The target is a PAS domain S-box protein from Cyanophyceae, and the sequence used here may be just one domain of it. The site combines a helical stretch, the loop that follows it and some neighbouring strands, and the binder is a helical miniprotein of 93 residues.

Target sequence: MKTIEQLKQETQVPVIVVDEQGFITYINQCFQETYLWDTELIGKTLLDVIPTSFHDAHNLGFSRFSMTEKSNILDHPINAKVITKDGRAVWSEHWLIAEQLEGTWWFGATLRPLDL

Starting binder: SLREKKIKVYKELYKVMEEAVEEAKKNGETKEAIKEKLKEMKEKLSKILNESGVFKDKETRKDIISFFSYNYYLALDGGVDEEDLIELLVKEF

In silico complex, binder last:
């Protein structure tokens, strides 16, 4: 998947999309079922679903991308934890994409729970 | 103290990440080089964490390796600050 539109068509794998400020704009049904979140997550910061130890690194990466429009973490699998609604940390394979639409950046991911 | 022992380990892990970044750059910073050096880095981090005796919980050691894996990419993109990373590690682990 290379575009946010294609990502939003995915139904078999958890999907999340955030705007350029890092606020959640979309989660699919699979994400909701896998990580026990519902639509209340829309409009909240992505930091609500990542461990606190990664907050500063995530914010730095976001800020750096806004200045350079480049990141080596995009289009690569990376394993990291997703925080569920009930507070569990679930190891998941992340595949991150970025797309610029009408001058605004959007960031999306598929998230695949790992059998650990 | 335990805190001082942890900081010593964190500095060692940081140096391993710094070397992995440098090696990936020396090898052209291709997707293949980045992936290869990340794998080698993770193996070295795991060995240091296991042998240190300071982090006995396996999940904590995996979390620390993941922390450095993420920061490896940030370091490639534009660098990271060692003191900031050590401070975060002390706070979180």
């Amino acid at each position: 998947m290379k575009t946010i539109e294609q990502l939003k068509q995915e139904t078999q794998v958890p999907v999340i999309v955030v705007d350029e400020q890092g606020f959640i704009t979309y989660i699919n049904q699979c994400f909701q079922e896998t990580y026990l979140w519902d639509t209340e997550l829309i409009g909240k910061t992505l930091l609500d679903v990542i461990p606190t130890s990664f907050h500063d690194a995530h914010n730095l990466g976001f800020s750096r991308f806004s200045m350079t429009e480049k990141s080596n973490i995009l289009d690569h699998p990376i394993n990291a934890k997703v925080i569920t609604k009930d507070g569990r940390a679930v190891w998941s394979e992340h595949w991150l994409i970025a797309e610029q639409l009408e001058g605004t950046w959007w960031f999306g991911a598929t998230l695949r729970p790992l059998d650990l | 103290s335990l805190r001082e022992k942890k900081i010593k380990v964190y500095k060692e892990l940081y140096k391993v990440m710094e070397e992995a970044v440098e090696e990936a750059k020396k090898n052209g910073e291709t997707k293949e080089a980045i992936k290869e050096k990340l794998k080698e880095m993770k193996e070295k981090l795991s060995k240091i964490l296991n042998e240190s005796g300071v982090f006995k919980d396996k999940e904590t050691r995996k979390d620390i390796i993941s922390f450095f894996s993420y920061n490896y990419y940030l370091a490639l993109d534009g660098g990271v600050d060692e003191e900031d990373l050590i401070e975060l590690l002390v706070k979180e682990f």

Every structure and every verdict on binding here comes from computation, not from experiment.

At the start, binder helix 3 lies across the site, from target strand residues K81 and W91, past F54 and A57, to R64 and the target loop around N72. Binder helix 2 also meets that loop, while helix 4 and the chain end sit by target T52 and S53. Each mutant is made from the incumbent, the best design so far.

The first mutant combines E59T and E92N. In helix 3, E59 forms a salt bridge with target K81 and hydrogen bonds to W91; in helix 4, E92 bonds to target T52 and rests on S53. The pair scores far below the start. The model cannot place this binder reliably, so there are no new contacts to read. Shortening polar side chains at both ends of the interface may be the trouble, but neither change can be singled out.

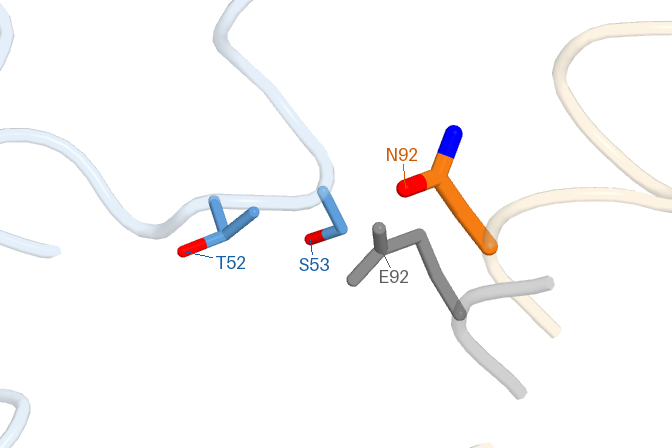
E92N beside target T52 and S53, with the old side chain in gray, the new one in orange and target residues in blue. The close-ups each come from a single predicted structure, whose polar contacts are dashed; the description keeps to bonds found in a majority of the models.

G79P alters the loop after helix 3, where the glycine backbone hydrogen bonds to target R64. It is a predicted gain and becomes the incumbent. Proline keeps that bond, the backbone of binder G78 now engages R64 too, and binder L76 replaces D77 in packing against target N72. Giving up a flexible glycine probably helps hold the loop in a shape that suits the arginine.

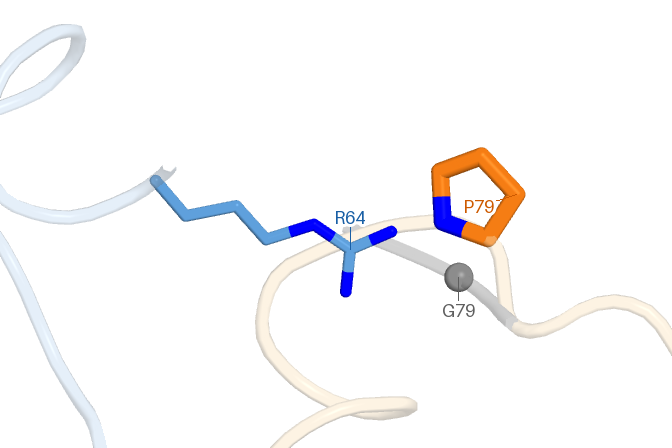
G79P with target R64.

In helix 3, K62M replaces a lysine that lies against target W91. This mutant ranks better, and the change is carried forward. Methionine stays on W91 and also reaches target L116. A flexible, uncharged side chain likely suits this nonpolar patch better than one ending in a charge.

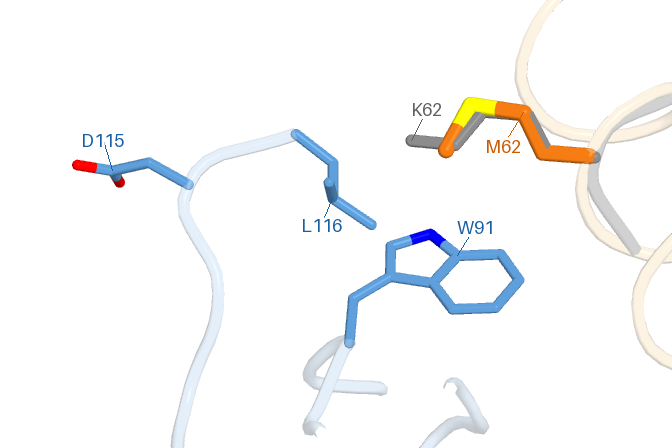
K62M with target W91, D115 and L116.

The next mutant pairs Y73L with P79G. Binder Y73, in helix 3, nestles among target N72, I73, H76 and I78, and the P79 backbone bonds to target R64. The result is a large predicted loss, with no trustworthy bound arrangement. Restoring glycine undoes an earlier gain, and leucine may fill the tyrosine's space poorly, though its share is not isolated.

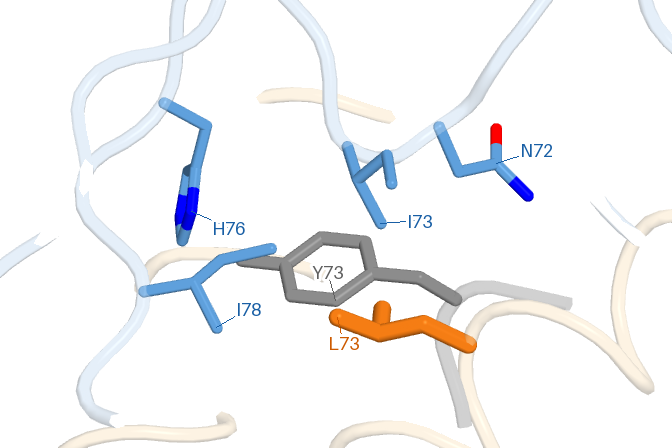
Y73L among target N72, I73, H76 and I78.

K31R and L88N come together. K31, in helix 2, leans on target H76, while L88, in helix 4, only grazes target S53 and D56. The combination is predicted to be advantageous, and both changes join the incumbent. R31 keeps the H76 contact and adds a hydrogen bond to the backbone of target D75, and N88 bonds to the backbone of S53. Satisfying exposed backbone groups is a plausible benefit, but either change could be responsible.

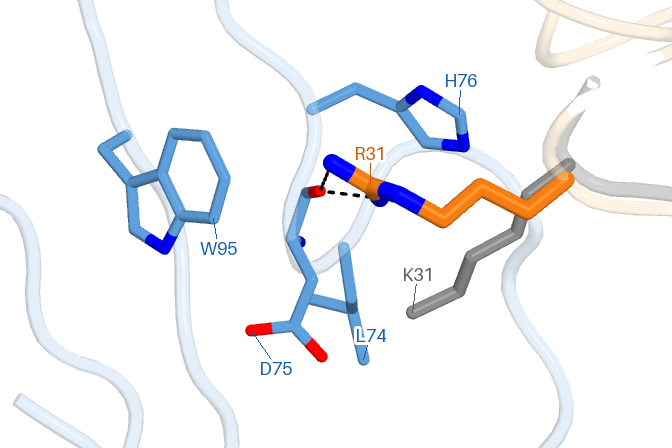
K31R with target L74, D75, H76 and W95.

E92L replaces the glutamate that hydrogen bonds to target T52 and lies against both T52 and S53. It ranks far worse. Leucine retains only the S53 contact, and binder N88 and F93 both lose their hold on that serine; a new contact between binder R31 and target D75 does not compensate. This hydroxyl-bearing patch seems to need a partner that can hydrogen bond.

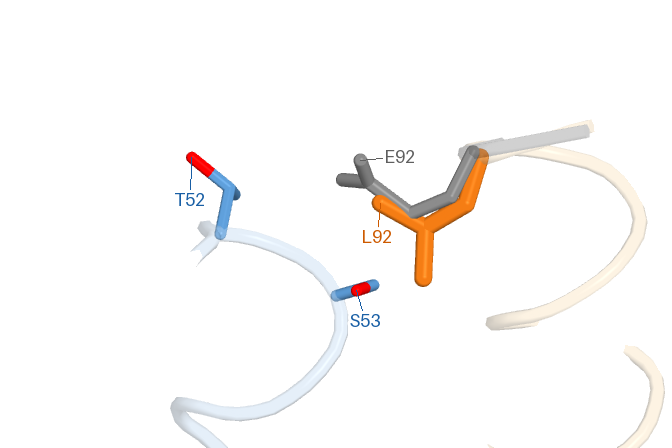
E92L beside target T52 and S53.

P79D returns to the loop proline whose backbone bonds to target R64. The prediction is essentially unchanged, so proline stays. Aspartate makes the same backbone bond, with no salt bridge appearing, while the bond from binder G78 disappears. Neither the proline ring nor the G78 bond looks essential, then, and what matters may be having something less flexible than glycine.

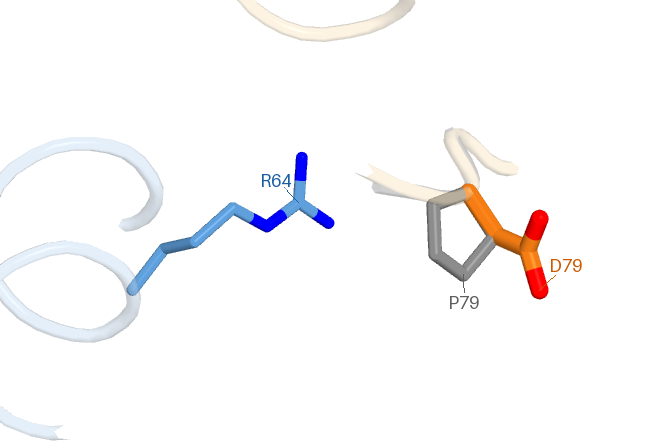
P79D with target R64.

L76F puts a ring in place of the helix 3 leucine that packs against target N72. The change is predicted to be very damaging. Phenylalanine hardly meets N72, binder E29 loses a hydrogen bond to that residue, and binder R31 and D77 stop packing against target H76 and S71, respectively. The bulkier side chain probably disturbs the fit along the whole target loop.

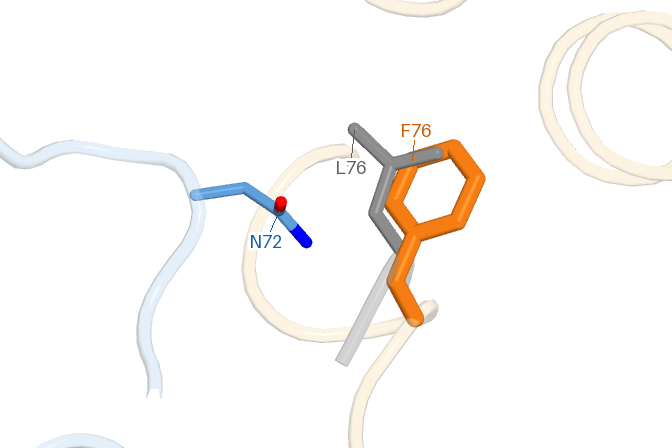
L76F beside target N72.

E59D and D63E swap the lengths of two acids in helix 3. Both form salt bridges with target K81, and E59 also bonds to target W91. The mutant scores above the incumbent and replaces it. D59 preserves the old interactions, while E63 keeps its salt bridge and now packs against K81 and W91. The extra methylene at 63 is an attractive explanation, although the two changes are not tested apart.

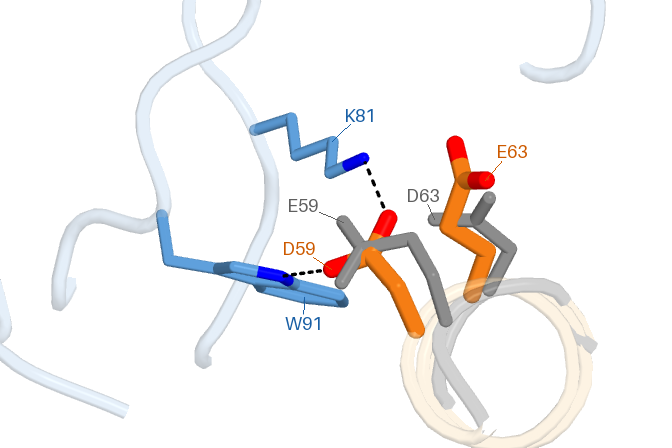
E59D and D63E with target K81 and W91.

D77T acts at the end of helix 3, where the aspartate sits against target S71 and hydrogen bonds to both the side chain and the backbone of N72. This is a much poorer predicted binder. Threonine only brushes target R64, K70, S71 and N72, and binder K35 comes away from target H76, though binder R31 and L74 pick up some packing. A lone hydroxyl apparently cannot reproduce the carboxylate's grip on the loop.

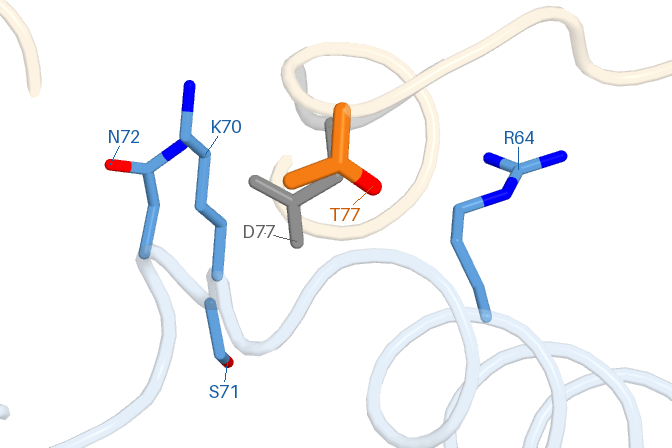
D77T with target R64, K70, S71 and N72.

Another helix 3 mutant carries E63L and L74F. E63 pairs with target K81 and touches W91; L74 rests on target A57 and bonds through its backbone to R64. A large predicted loss follows, and the binder's position is too uncertain to interpret. Removing a salt bridge and crowding the target helix are both possible causes.

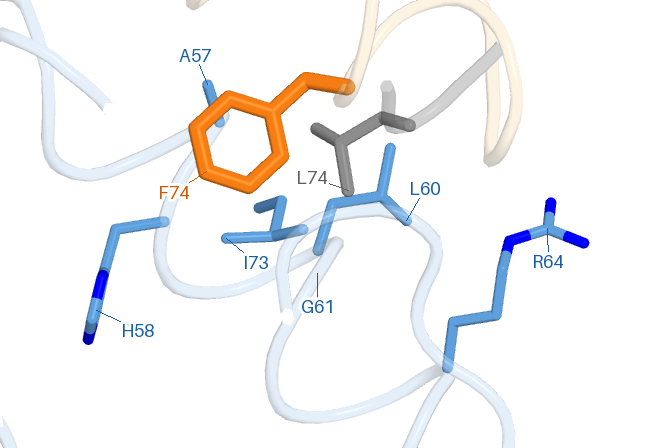
L74F with target A57, H58, L60, G61, R64 and I73.

M62S and F93L shrink two side chains: M62, which spans target W91 and L116, and the terminal F93, which lies on target S53. Together they rank worse. Serine still touches W91 but falls short of L116, and L93 has no lasting contact with the target. Lost packing at either position could account for the drop.

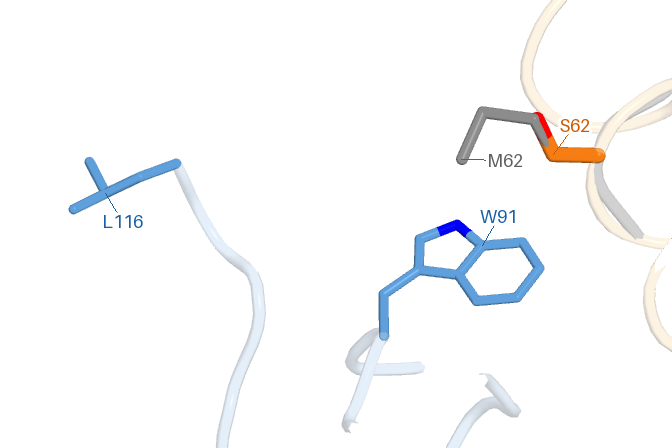
M62S with target W91 and L116.

R31Y and L74Y introduce two tyrosines. In the incumbent, R31 bonds to target H76 and the D75 backbone, and L74 contacts target A57 and R64. This mutant scores below the incumbent. Y31 keeps the backbone bond and packs on D75 and H76, while Y74 extends to target G61 and I73. Meanwhile binder Y70 trades target A57 and H58 for A80, and binder K35 leaves H76. The rings may gain their contacts at their neighbours' expense.

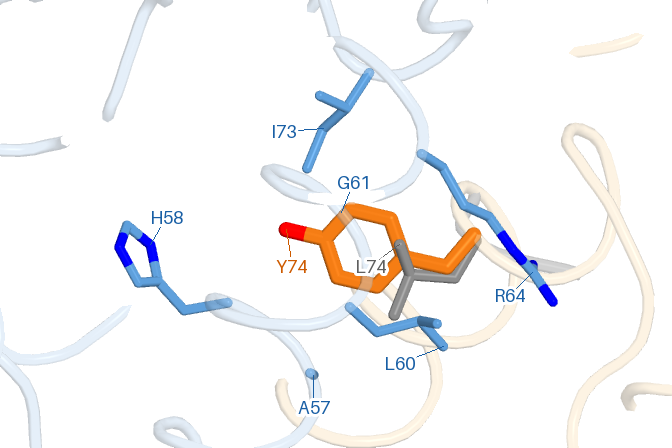
L74Y with target A57, H58, L60, G61, R64 and I73.

M62Q is combined with Y73L, changing the methionine on target W91 and L116 and the tyrosine among target N72, I73, H76 and I78. The pair is predicted to be severely damaging. Q62 loses L116, L73 loses N72, and binder R31, I34 and K35 all give up packing on the target loop. The tyrosine may help seat that loop against helix 2, but the glutamine could share the blame.

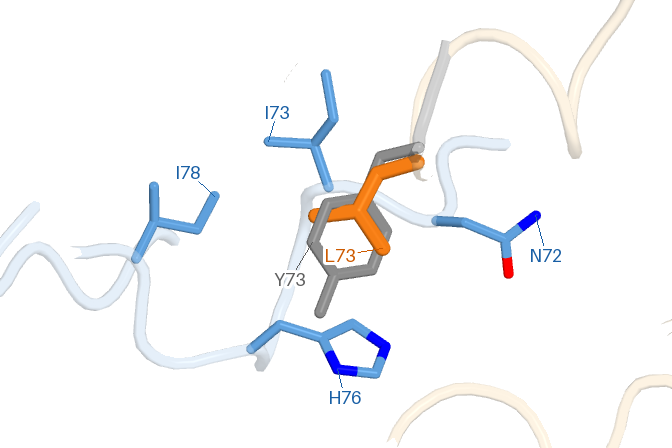
Y73L with target N72, I73, H76 and I78.

E29Q and F93M both fall outside the binder's helices. E29 hydrogen bonds to target N72, and F93 touches target S53. The changes are predicted to be tolerated, with no advantage, and are not kept. Both new residues make only glancing contact, and binder E92 loses its bond to target T52. These interactions appear dispensable here, which suggests that the cost of E92L involves more than that bond alone.

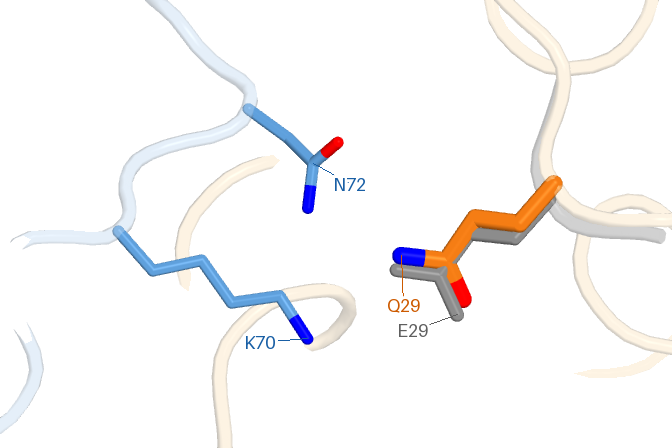
E29Q with target K70 and N72.

R31N and N88T revisit the arginine that engages target D75 and H76 and the asparagine bonded to the backbone of target S53. The mutant ranks about level with the incumbent, which stands. N31 scarcely reaches H76, and T88 packs against S53 without the hydrogen bond. The contacts do not explain why this costs nothing, and it weakens the idea that those backbone bonds drove the earlier gain.

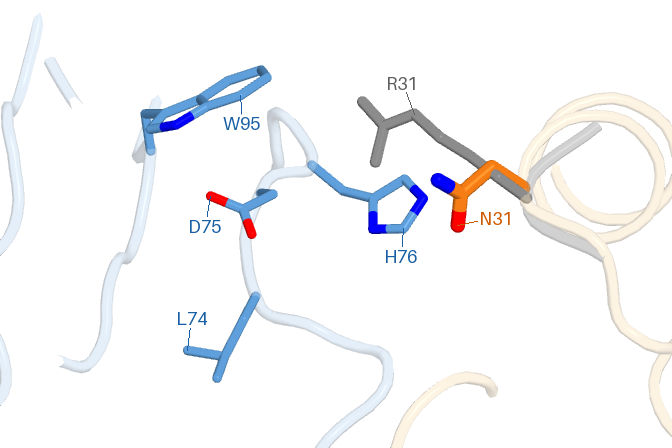
R31N with target L74, D75, H76 and W95.

F67L and Y70V remove two rings from the middle of helix 3. F67 touches target F54, and Y70 covers target F54, A57, H58 and I73. The outcome is a predicted gain, and both changes are retained. L67 stays on F54, and V70 keeps F54 and I73. Binder S66 now reaches F54 and E92 bonds to the backbone of target S53, although binder I34 leaves target N72. Smaller side chains may let the helix settle more snugly, an effect that cannot be assigned to either one.

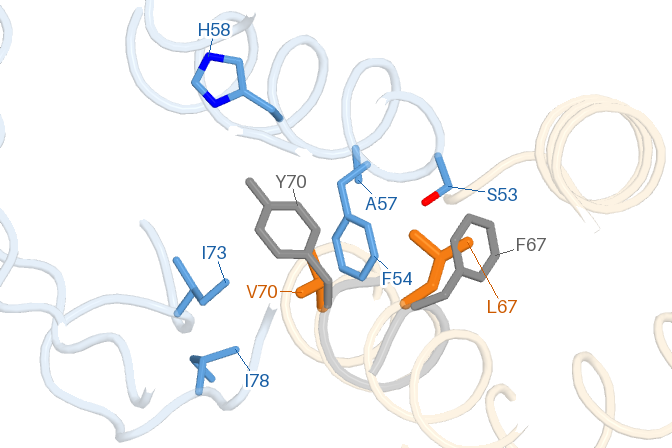
F67L and Y70V with target S53, F54, A57, H58, I73 and I78.

V80M lengthens a binder loop residue that only skims target L60. It makes no appreciable difference to the ranking, and valine remains. Methionine does pack against L60, but this contact at the rim may be too exposed to contribute much.

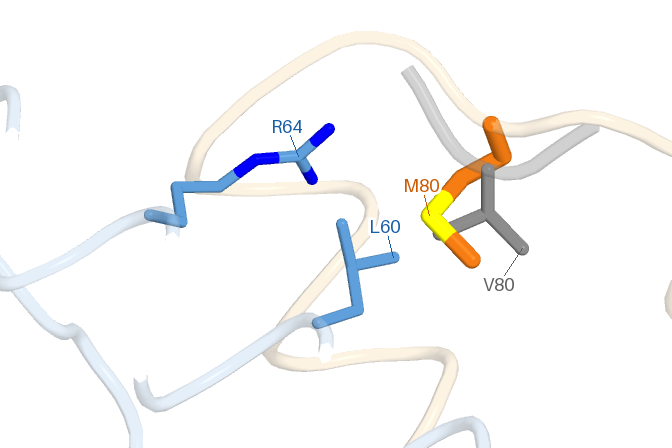
V80M with target L60 and R64.

Y73E and E92K alter charge in two places. Y73 sits among target N72, I73, H76 and I78, and E92 bonds to and packs against target T52 and S53. The mutant is a poorer predicted binder. E73 hydrogen bonds to H76 but loses I78, and binder E29 and R31 lose interactions with the target loop. K92 keeps everything except the bond to the S53 backbone. The pattern points toward the missing ring, without excluding a cost from the charge reversal.

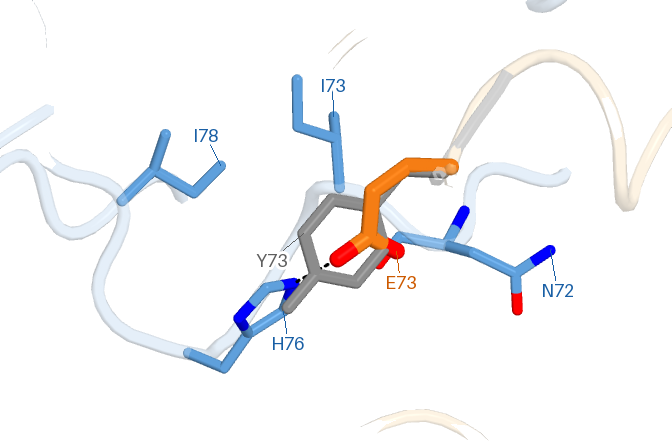
Y73E with target N72, I73, H76 and I78.

The best design of the series carries K31R, E59D, K62M, D63E, F67L, Y70V, G79P and L88N. It ranks far better than the start, and its interface is predicted with confidence.

Final binder: SLREKKIKVYKELYKVMEEAVEEAKKNGETREAIKEKLKEMKEKLSKILNESGVFKDKDTRMEIISLFSVNYYLALDGPVDEEDLIENLVKEF

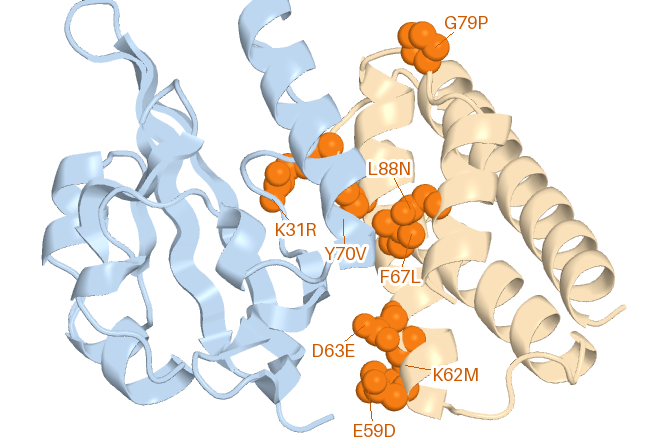
The final complex, with the target in pale blue, the binder in pale orange and side chains that differ from the start as orange spheres.

Against this target, the predictions favor a binder whose helix 3 matches each patch it crosses. At target K81 and W91, that means acids at binder positions 59 and 63, best as aspartate and glutamate respectively, and a methionine at 62 long enough to reach target L116. Over target F54, they prefer the modest aliphatic pair L67 and V70 to aromatic rings, alongside binder S66, which bonds to the backbone of target N79 and is never varied.

The target loop from S71 to H76 looks especially demanding, and is best served by tyrosine at binder position 73, leucine at 76 and aspartate at 77. Target R64 is met by the binder's backbone, with proline or aspartate preferred to glycine at 79. At target T52 and S53, the predictions favor a long polar residue at 92, with glutamate the best supported. Binder positions 29, 31, 80, 88 and 93 allow some latitude.

The clearest things to avoid, each a large predicted loss on its own, are phenylalanine at 76, threonine at 77 and leucine at 92. Removing the ring at 73, adding one at 74, placing a polar residue at 62 and dropping the acid at 59 or 63 are also disfavored, though that evidence comes from paired changes. Throughout, the predictions reward side chains that fit without displacing their neighbours more consistently than those that simply touch more of the target.